Substitutions in a minibinder against a Pseudomonas LprI family protein

An aspartate stands out on the helical binding surface of the target, with an arginine directly beside it and a leucine one turn away, so that both charges and a hydrophobic patch lie close together. The target is a lysozyme inhibitor LprI family protein from an unclassified Pseudomonas, and the binder is a 65-residue minibinder that meets it with two helices.

Target sequence: MVLRSLTGAGMALLLTATGAQAAEDSAAYTQCIDTASSTTLMLTCIQTEHEAQDKRLNAAYKQLMGKLDTEQKQTLRTVQRSWLAYRDANCSFHGSLGGGTLSRVDASMCVKDMTRDRASELEQLANPEG

Starting binder: NDEIKKAITDLFFSLLSAVDAEFEALEDAANDDGGDNDDDLDEILDGQMKVRDSLFSIYIQLLKQ

Predicted structure:
Amino acid sequence: MVLRSLTGAGMALLLTATGAQAAEDSAAYTQCIDTASSTTLMLTCIQTEHEAQDKRLNAAYKQLMGKLDTEQKQTLRTVQRSWLAYRDANCSFHGSLGGGTLSRVDASMCVKDMTRDRASELEQLANPEG
Amino acid sequence: NDEIKKAITDLFFSLLSAVDAEFEALEDAANDDGGDNDDDLDEILDGQMKVRDSLFSIYIQLLKQ
Repeated sequence: MVLRSLTGAGMALLLTATGAQAAEDSAAYTQCIDTASSTTLMLTCIQTEHEAQDKRLNAAYKQLMGKLDTEQKQTLRTVQRSWLAYRDANCSFHGSLGGGTLSRVDASMCVKDMTRDRASELEQLANPEG
Repeated sequence: NDEIKKAITDLFFSLLSAVDAEFEALEDAANDDGGDNDDDLDEILDGQMKVRDSLFSIYIQLLKQ
């Protein structure tokens, strides 16, 4: 009887920890895209969110740079340039696979999504304890 | 037509590649100057990111046409 109570409490704590690691779009983007009735409106939502995520990425990059020694700074510049090239190639490929009426959205959404995810990664590197 | 939008998308990524090559050359020149100029290297990358952001904004506007 005692072992069942301990097991239940432990499982609940583990579930709450996994949610903190997910990269998310803003609530404003989610509301914008959920109400978009045209490709033009979808592209506007994507552009606005990407502008916010790009600012977030640049701020995280500068914060991380401020914590690095000279050799680490040189490495991060190289890594960031490699990431930019990868994002471009990957999102060009996503755009090339797009079918139907949404093909022009696919490349733009890819750019927004990868920028959001990279911003989260750099923020975590800059603030590993939270 | 979708052909025009595809061409605009291909042009956008081609322009990003050309921009990146130009800024890499600027970085290489800055590094040849003795390697004691972290502020210059950071300024070069910041400029590159601003040009890329401007290109993305133009790309989105062209797709809306």

All structures and all effects of substitution come from computational prediction, not measurement.

The aspartate is target D88, faced at the start by binder F13, L16 and D20 on helix 1 and R52 on helix 2. Below, residues belong to the binder unless marked as the target's.

Round 1. F23Y+L41E is predicted to be roughly neutral for binding. Position 23 on helix 1 only grazes target R81 with either ring. On helix 2, E41 keeps the leucine's packing against target R77 and adds a salt bridge. That arginine already pairs with D38 and D42, so another acid may have little to offer. The starting design stays.

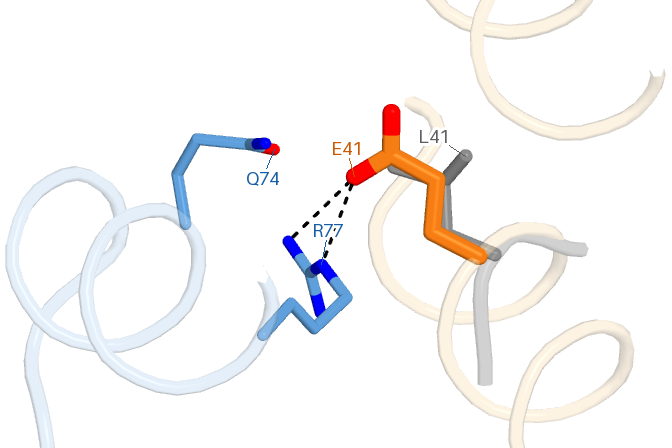
L41E beside target Q74 and R77, with the old side chain in gray, the new one in orange and target residues in blue. Here and below, any dashes link polar atoms that lie close in one sampled model; only those that persist from model to model count as bonds in the text.

Round 2. Predicted binding after E27D+Y59P is much weaker. E27 on helix 1 lies against target R81 and forms a salt bridge with it, while Y59 brushes target R104, A107 and S108. The variant cannot be placed reliably on the target. Proline probably disrupts helix 2 and aspartate may fall short of the arginine, but the two effects are not separated.

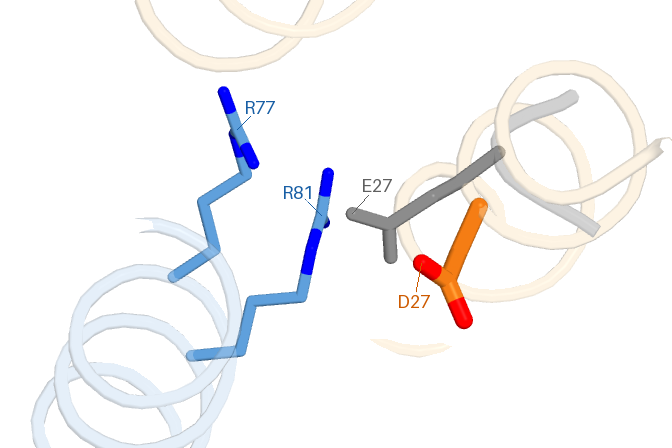
E27D with target R77 and R81, the variant laid onto the earlier design's pose.

Round 3. Once D42E+S57H+I60T is introduced, the modelled interaction weakens. All three sit on helix 2. E42 loses the salt bridge to target R77, and H57, like the serine, hardly reaches target Q47. T60 gives up the isoleucine's packing on target L43 and Q47, plausibly because a hydroxyl suits that patch poorly. Either loss could contribute.

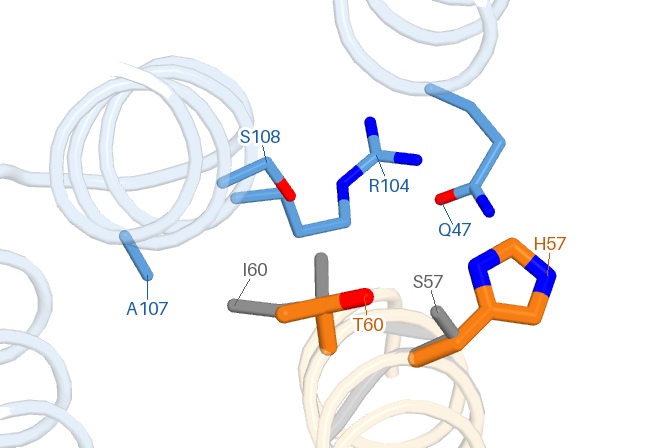
I60T and S57H with target Q47, R104, A107 and S108, the old binder laid onto the new pose.

Round 4. According to the structural model, L16A+R52Q decreases binding to the target. Alanine at 16 still rests against target D88. R52 packs on target L84 and forms a salt bridge with target D88, and Q52 does neither. Losing the charge pair likely outweighs any relief of repulsion from target R87, though the smaller side chain at 16 may also matter.

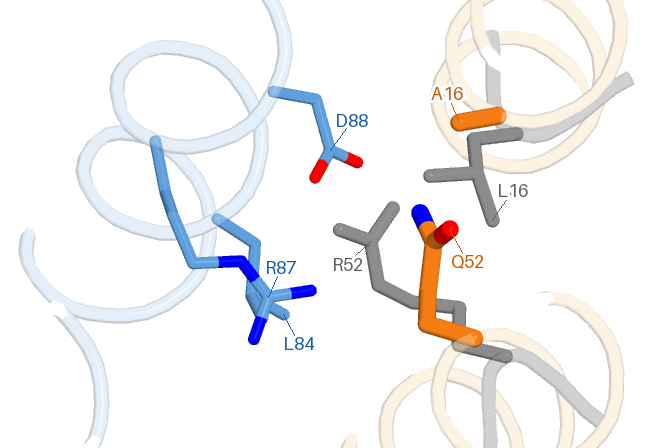
R52Q and L16A with target L84, R87 and D88.

Round 5. E24H+R52V+L63S, when placed in the best design so far, shifts predicted binding very unfavorably. H24 on helix 1 gains packing on target R81, but valine is short and uncharged and cannot replace the R52 salt bridge. Near the end of helix 2, S63 keeps contact with target R104 and loses target L43. Both losses are plausible causes.

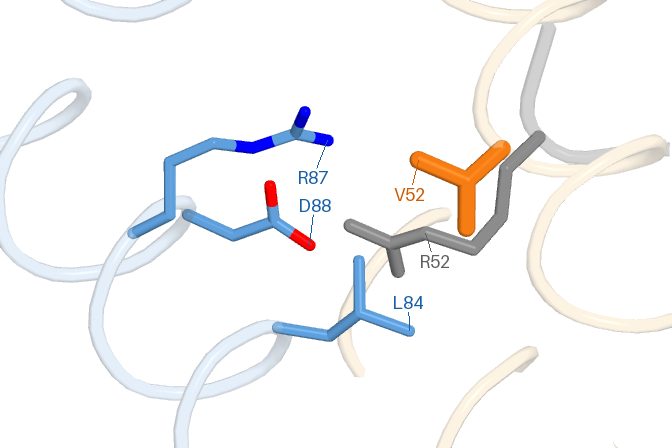
R52V with target L84, R87 and D88.

Round 6. If M49I+D53R+I60E is engineered into this binder, the target is expected to find it a far looser partner. In the starting helix 2, M49 lies on target L84, D53 sits near the like charge of target D54, and I60 covers target L43 and Q47. No dependable pose emerges for the variant. A carboxylate against a leucine could be costly, as could branching at 49 or bulk at 53.

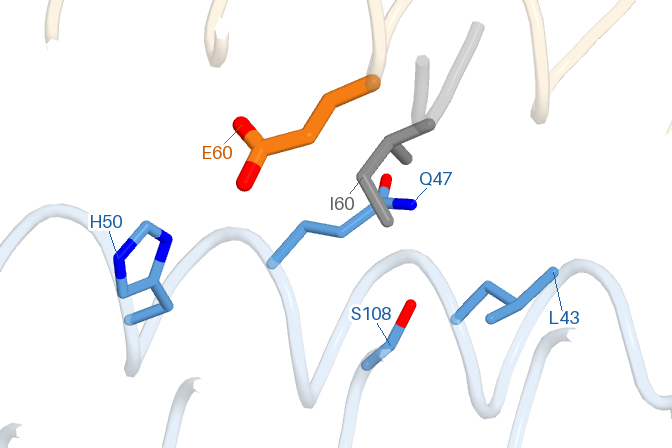
I60E with target L43, Q47, H50 and S108.

Round 7. D42Y+Q48E+K64T is computed to be unfavorable for binding. Y42 trades the salt bridge to target R77 for packing on target Y61 and K62, and D46 loses its pairing with that lysine. At the tip of helix 2, T64 lacks the hydrogen bonds K64 makes to target T44 and Q47. E48 turns a hydrogen bond with target R81 into a salt bridge, apparently too little to compensate.

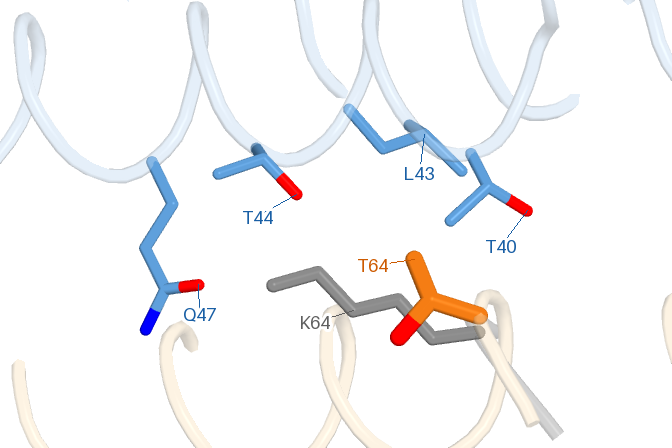
K64T with target T40, L43, T44 and Q47.

Round 8. Predicted binding after L16A+D20N+I60V is stronger. D20 holds a negative charge close to target D88, whereas the similarly sized, neutral N20 forms a hydrogen bond with it. A16 largely withdraws from that aspartate, and V60 preserves the packing on target L43 and Q47. Exchanging repulsion for a hydrogen bond is a likely explanation, although no variant isolates it. All three substitutions are carried forward.

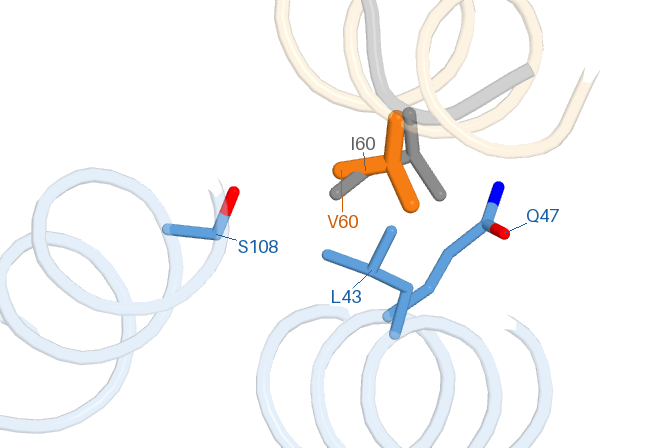
I60V with target L43, Q47 and S108.

Round 9. Once D38G+S57D is introduced, the modelled interaction weakens sharply. Early in helix 2, G38 replaces a salt bridge to target R77 with a backbone hydrogen bond. D57 keeps the serine's backbone hydrogen bond to target Q47 and adds one from its side chain. These contacts do not explain so large a drop; glycine and aspartate may both destabilize the helix.

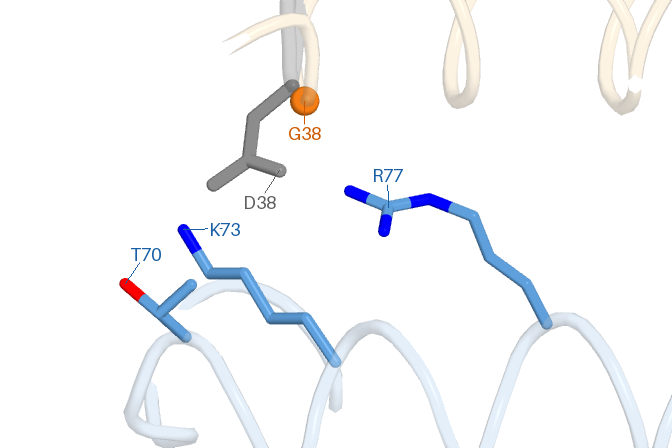
D38G with target T70, K73 and R77.

Round 10. According to the structural model, E27L+M49Y+L63I greatly decreases binding. Leucine cannot keep the E27 salt bridge to target R81. Tyrosine may be too rigid and bulky where M49 meets target L84, and isoleucine reshapes the side chain lying on target L43 and R104. The variant's placement is too uncertain to check these ideas.

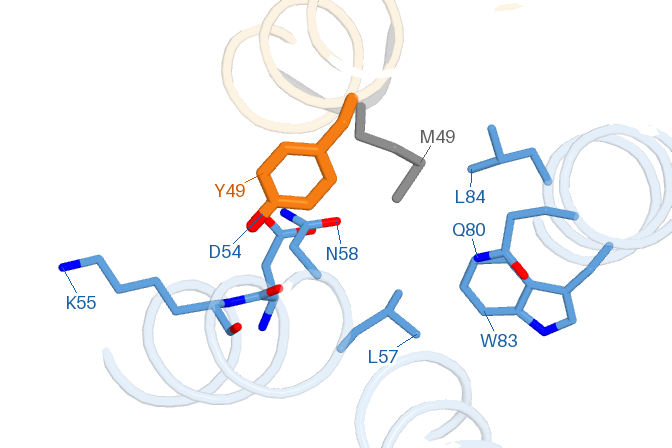
M49Y with target D54, L57, N58, W83 and L84, the variant laid onto the earlier design's pose.

Round 11. F23W+F56S, when placed in the best design so far, shifts predicted binding steeply downward. F23 has no lasting contact with the target, while F56 on helix 2 nestles against target H50, S108 and V111. The model finds no reliable arrangement for the variant. Serine would probably leave the ring's space unfilled, though a cost from tryptophan cannot be excluded.

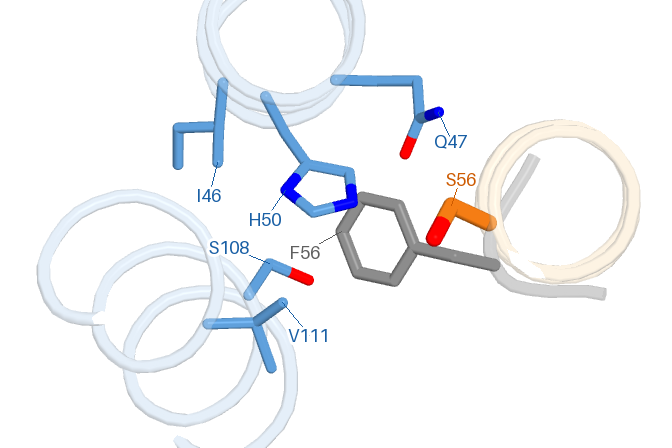
F56S with target I46, Q47, H50, S108 and V111.

Round 12. If E24K+D53S is engineered into this binder, the target is expected to find it a tighter partner. D53 presses one carboxylate against another, target D54, and S53 offers a hydrogen bond instead, echoing the change at position 20. Position 24 only skims target R81 before and after, though lysine could help by making a very acidic binder less so. Their shares are unresolved, and both are carried forward.

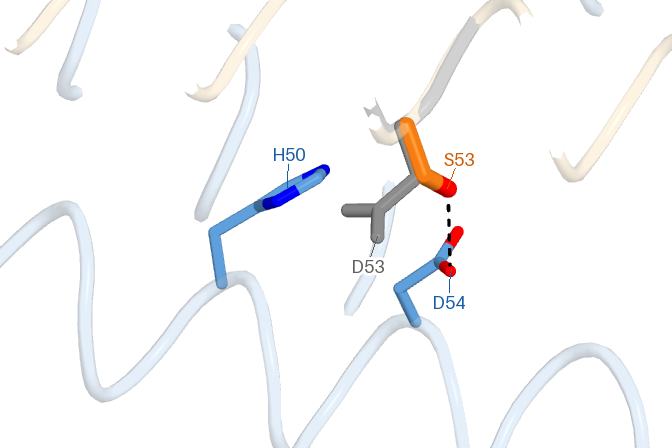
D53S with target H50 and D54.

Round 13. F13Y+D28G is predicted to be unfavorable for binding. F13 packs against target D88, C91, S92 and A107, and Y13 loses the cysteine and the alanine, suggesting that the hydroxyl fits this nonpolar spot poorly. Position 28 makes no consistent target contact either way, but glycine could loosen helix 1.

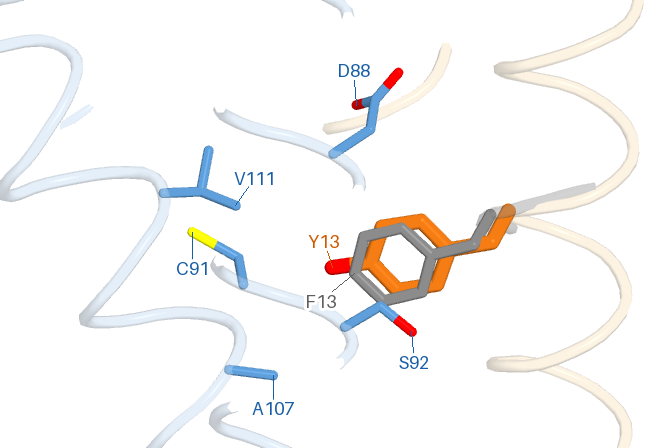
F13Y with target D88, C91, S92, A107 and V111.

Round 14. Computed binding after R52Q+Y59W+K64I is weaker. Q52 holds target D88 by a hydrogen bond in place of the salt bridge, and N20 loses its own bond to that residue. I64 still touches target L43 but cannot hydrogen-bond to target T44 and Q47. W59 gains packing on target A107 and S108, seemingly not enough to cover these polar losses.

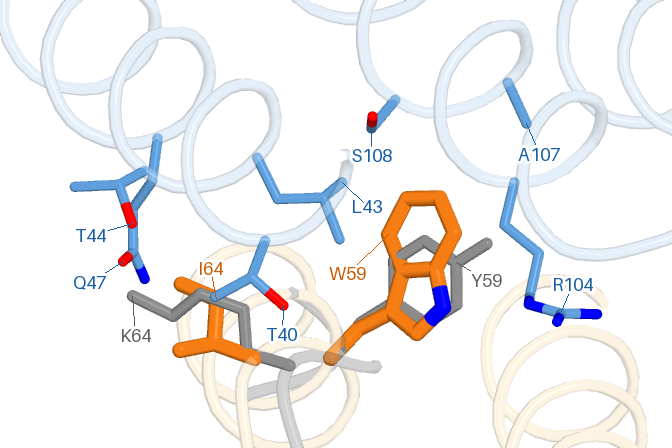
K64I and Y59W with target L43, T44, Q47, A107 and S108.

Round 15. Once R52Q+K64I is introduced, the modelled interaction weakens greatly. The salt bridge to target D88 again becomes a hydrogen bond, and the bonds to target T44 and Q47 again disappear. This variant differs from that of round 14 only in lacking Y59W, so tryptophan appears to soften the loss in this background, perhaps through its broader ring.

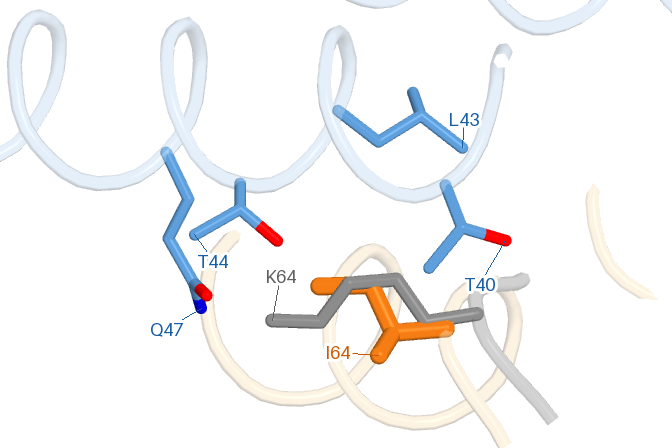
K64I with target T40, L43, T44 and Q47.

Round 16. According to the structural model, L41Q+R52Q strongly decreases binding. Q41 keeps the packing on target R77 and adds a hydrogen bond. Q52 scarcely reaches target L84 or D88, while N20 loses its hydrogen bond and M49 leaves target L84. Since position 41 accepts a polar residue in round 1, R52Q is the likelier cause.

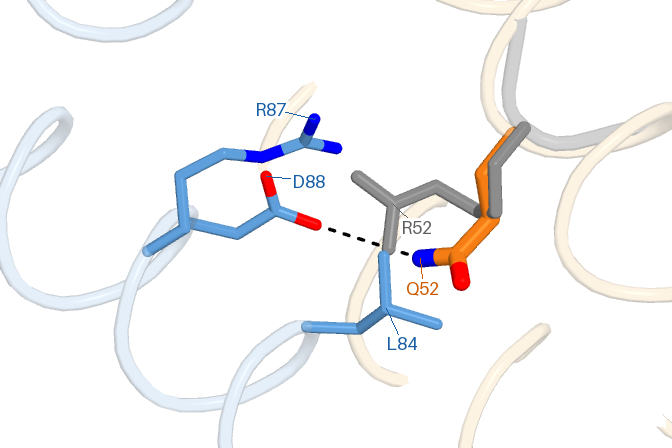
R52Q with target L84, R87 and D88.

Round 17. N20D+R52G+Y59F, when placed in the best design so far, shifts predicted binding far downward. Target D88 loses both the hydrogen bond from N20 and the salt bridge from R52, which probably accounts for much of the drop. Glycine may also weaken helix 2. F59, like the tyrosine, makes only glancing contact.

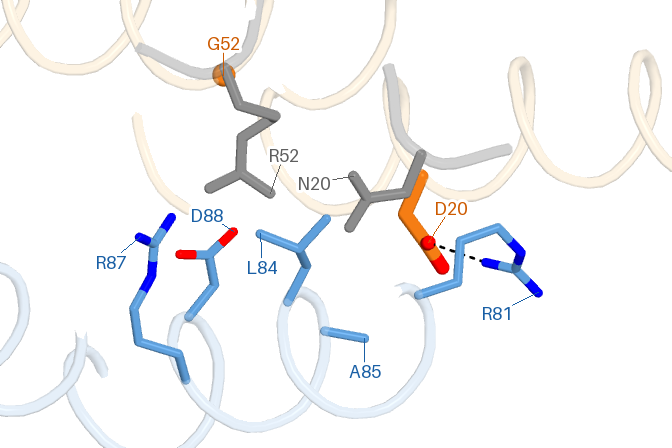
N20D and R52G with target R81, L84, A85, R87 and D88.

The best design overall is the one from round 12, carrying L16A+D20N+E24K+D53S+I60V. It is predicted to bind far better than the start, and its interface is modelled with confidence.

Final binder: NDEIKKAITDLFFSLASAVNAEFKALEDAANDDGGDNDDDLDEILDGQMKVRSSLFSIYVQLLKQ

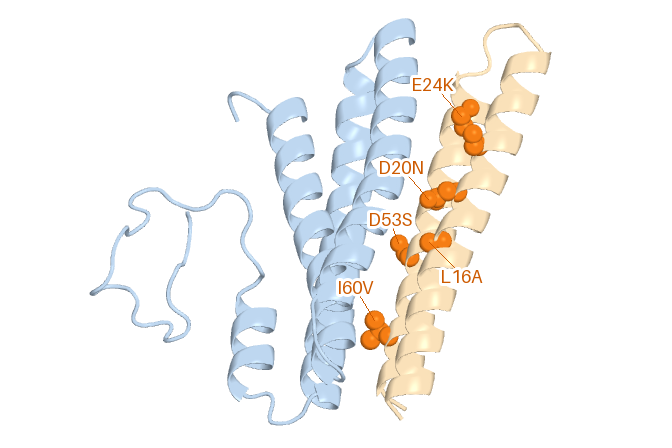
The whole final complex, with the target in pale blue, the binder in pale orange and side chains that differ from the start as orange spheres.

The predictions favor a binder that complements the target's aspartates: arginine at 52 and asparagine at 20 for target D88, and a small neutral hydrogen-bonding residue such as serine at 53 for target D54. Both improving rounds remove an acid facing an acid, and every variant that replaces R52 fares worse, although always alongside other substitutions.

They also favor nonpolar packing, with phenylalanines at 13 and 56, methionine at 49 against target L84, and aliphatic side chains at 60 and 63 against target L43. Toward the ends of the interface, they favor keeping E27 for target R81, D38 and D42 for target R77, and K64 for target T44 and Q47. Position 41 looks tolerant, and tryptophan at 59 is promising but untested alone. The changes they suggest avoiding are acids beside the target's aspartates, polar groups at the packing positions of residues 13, 56, 60 and 63, and proline or glycine within the helices.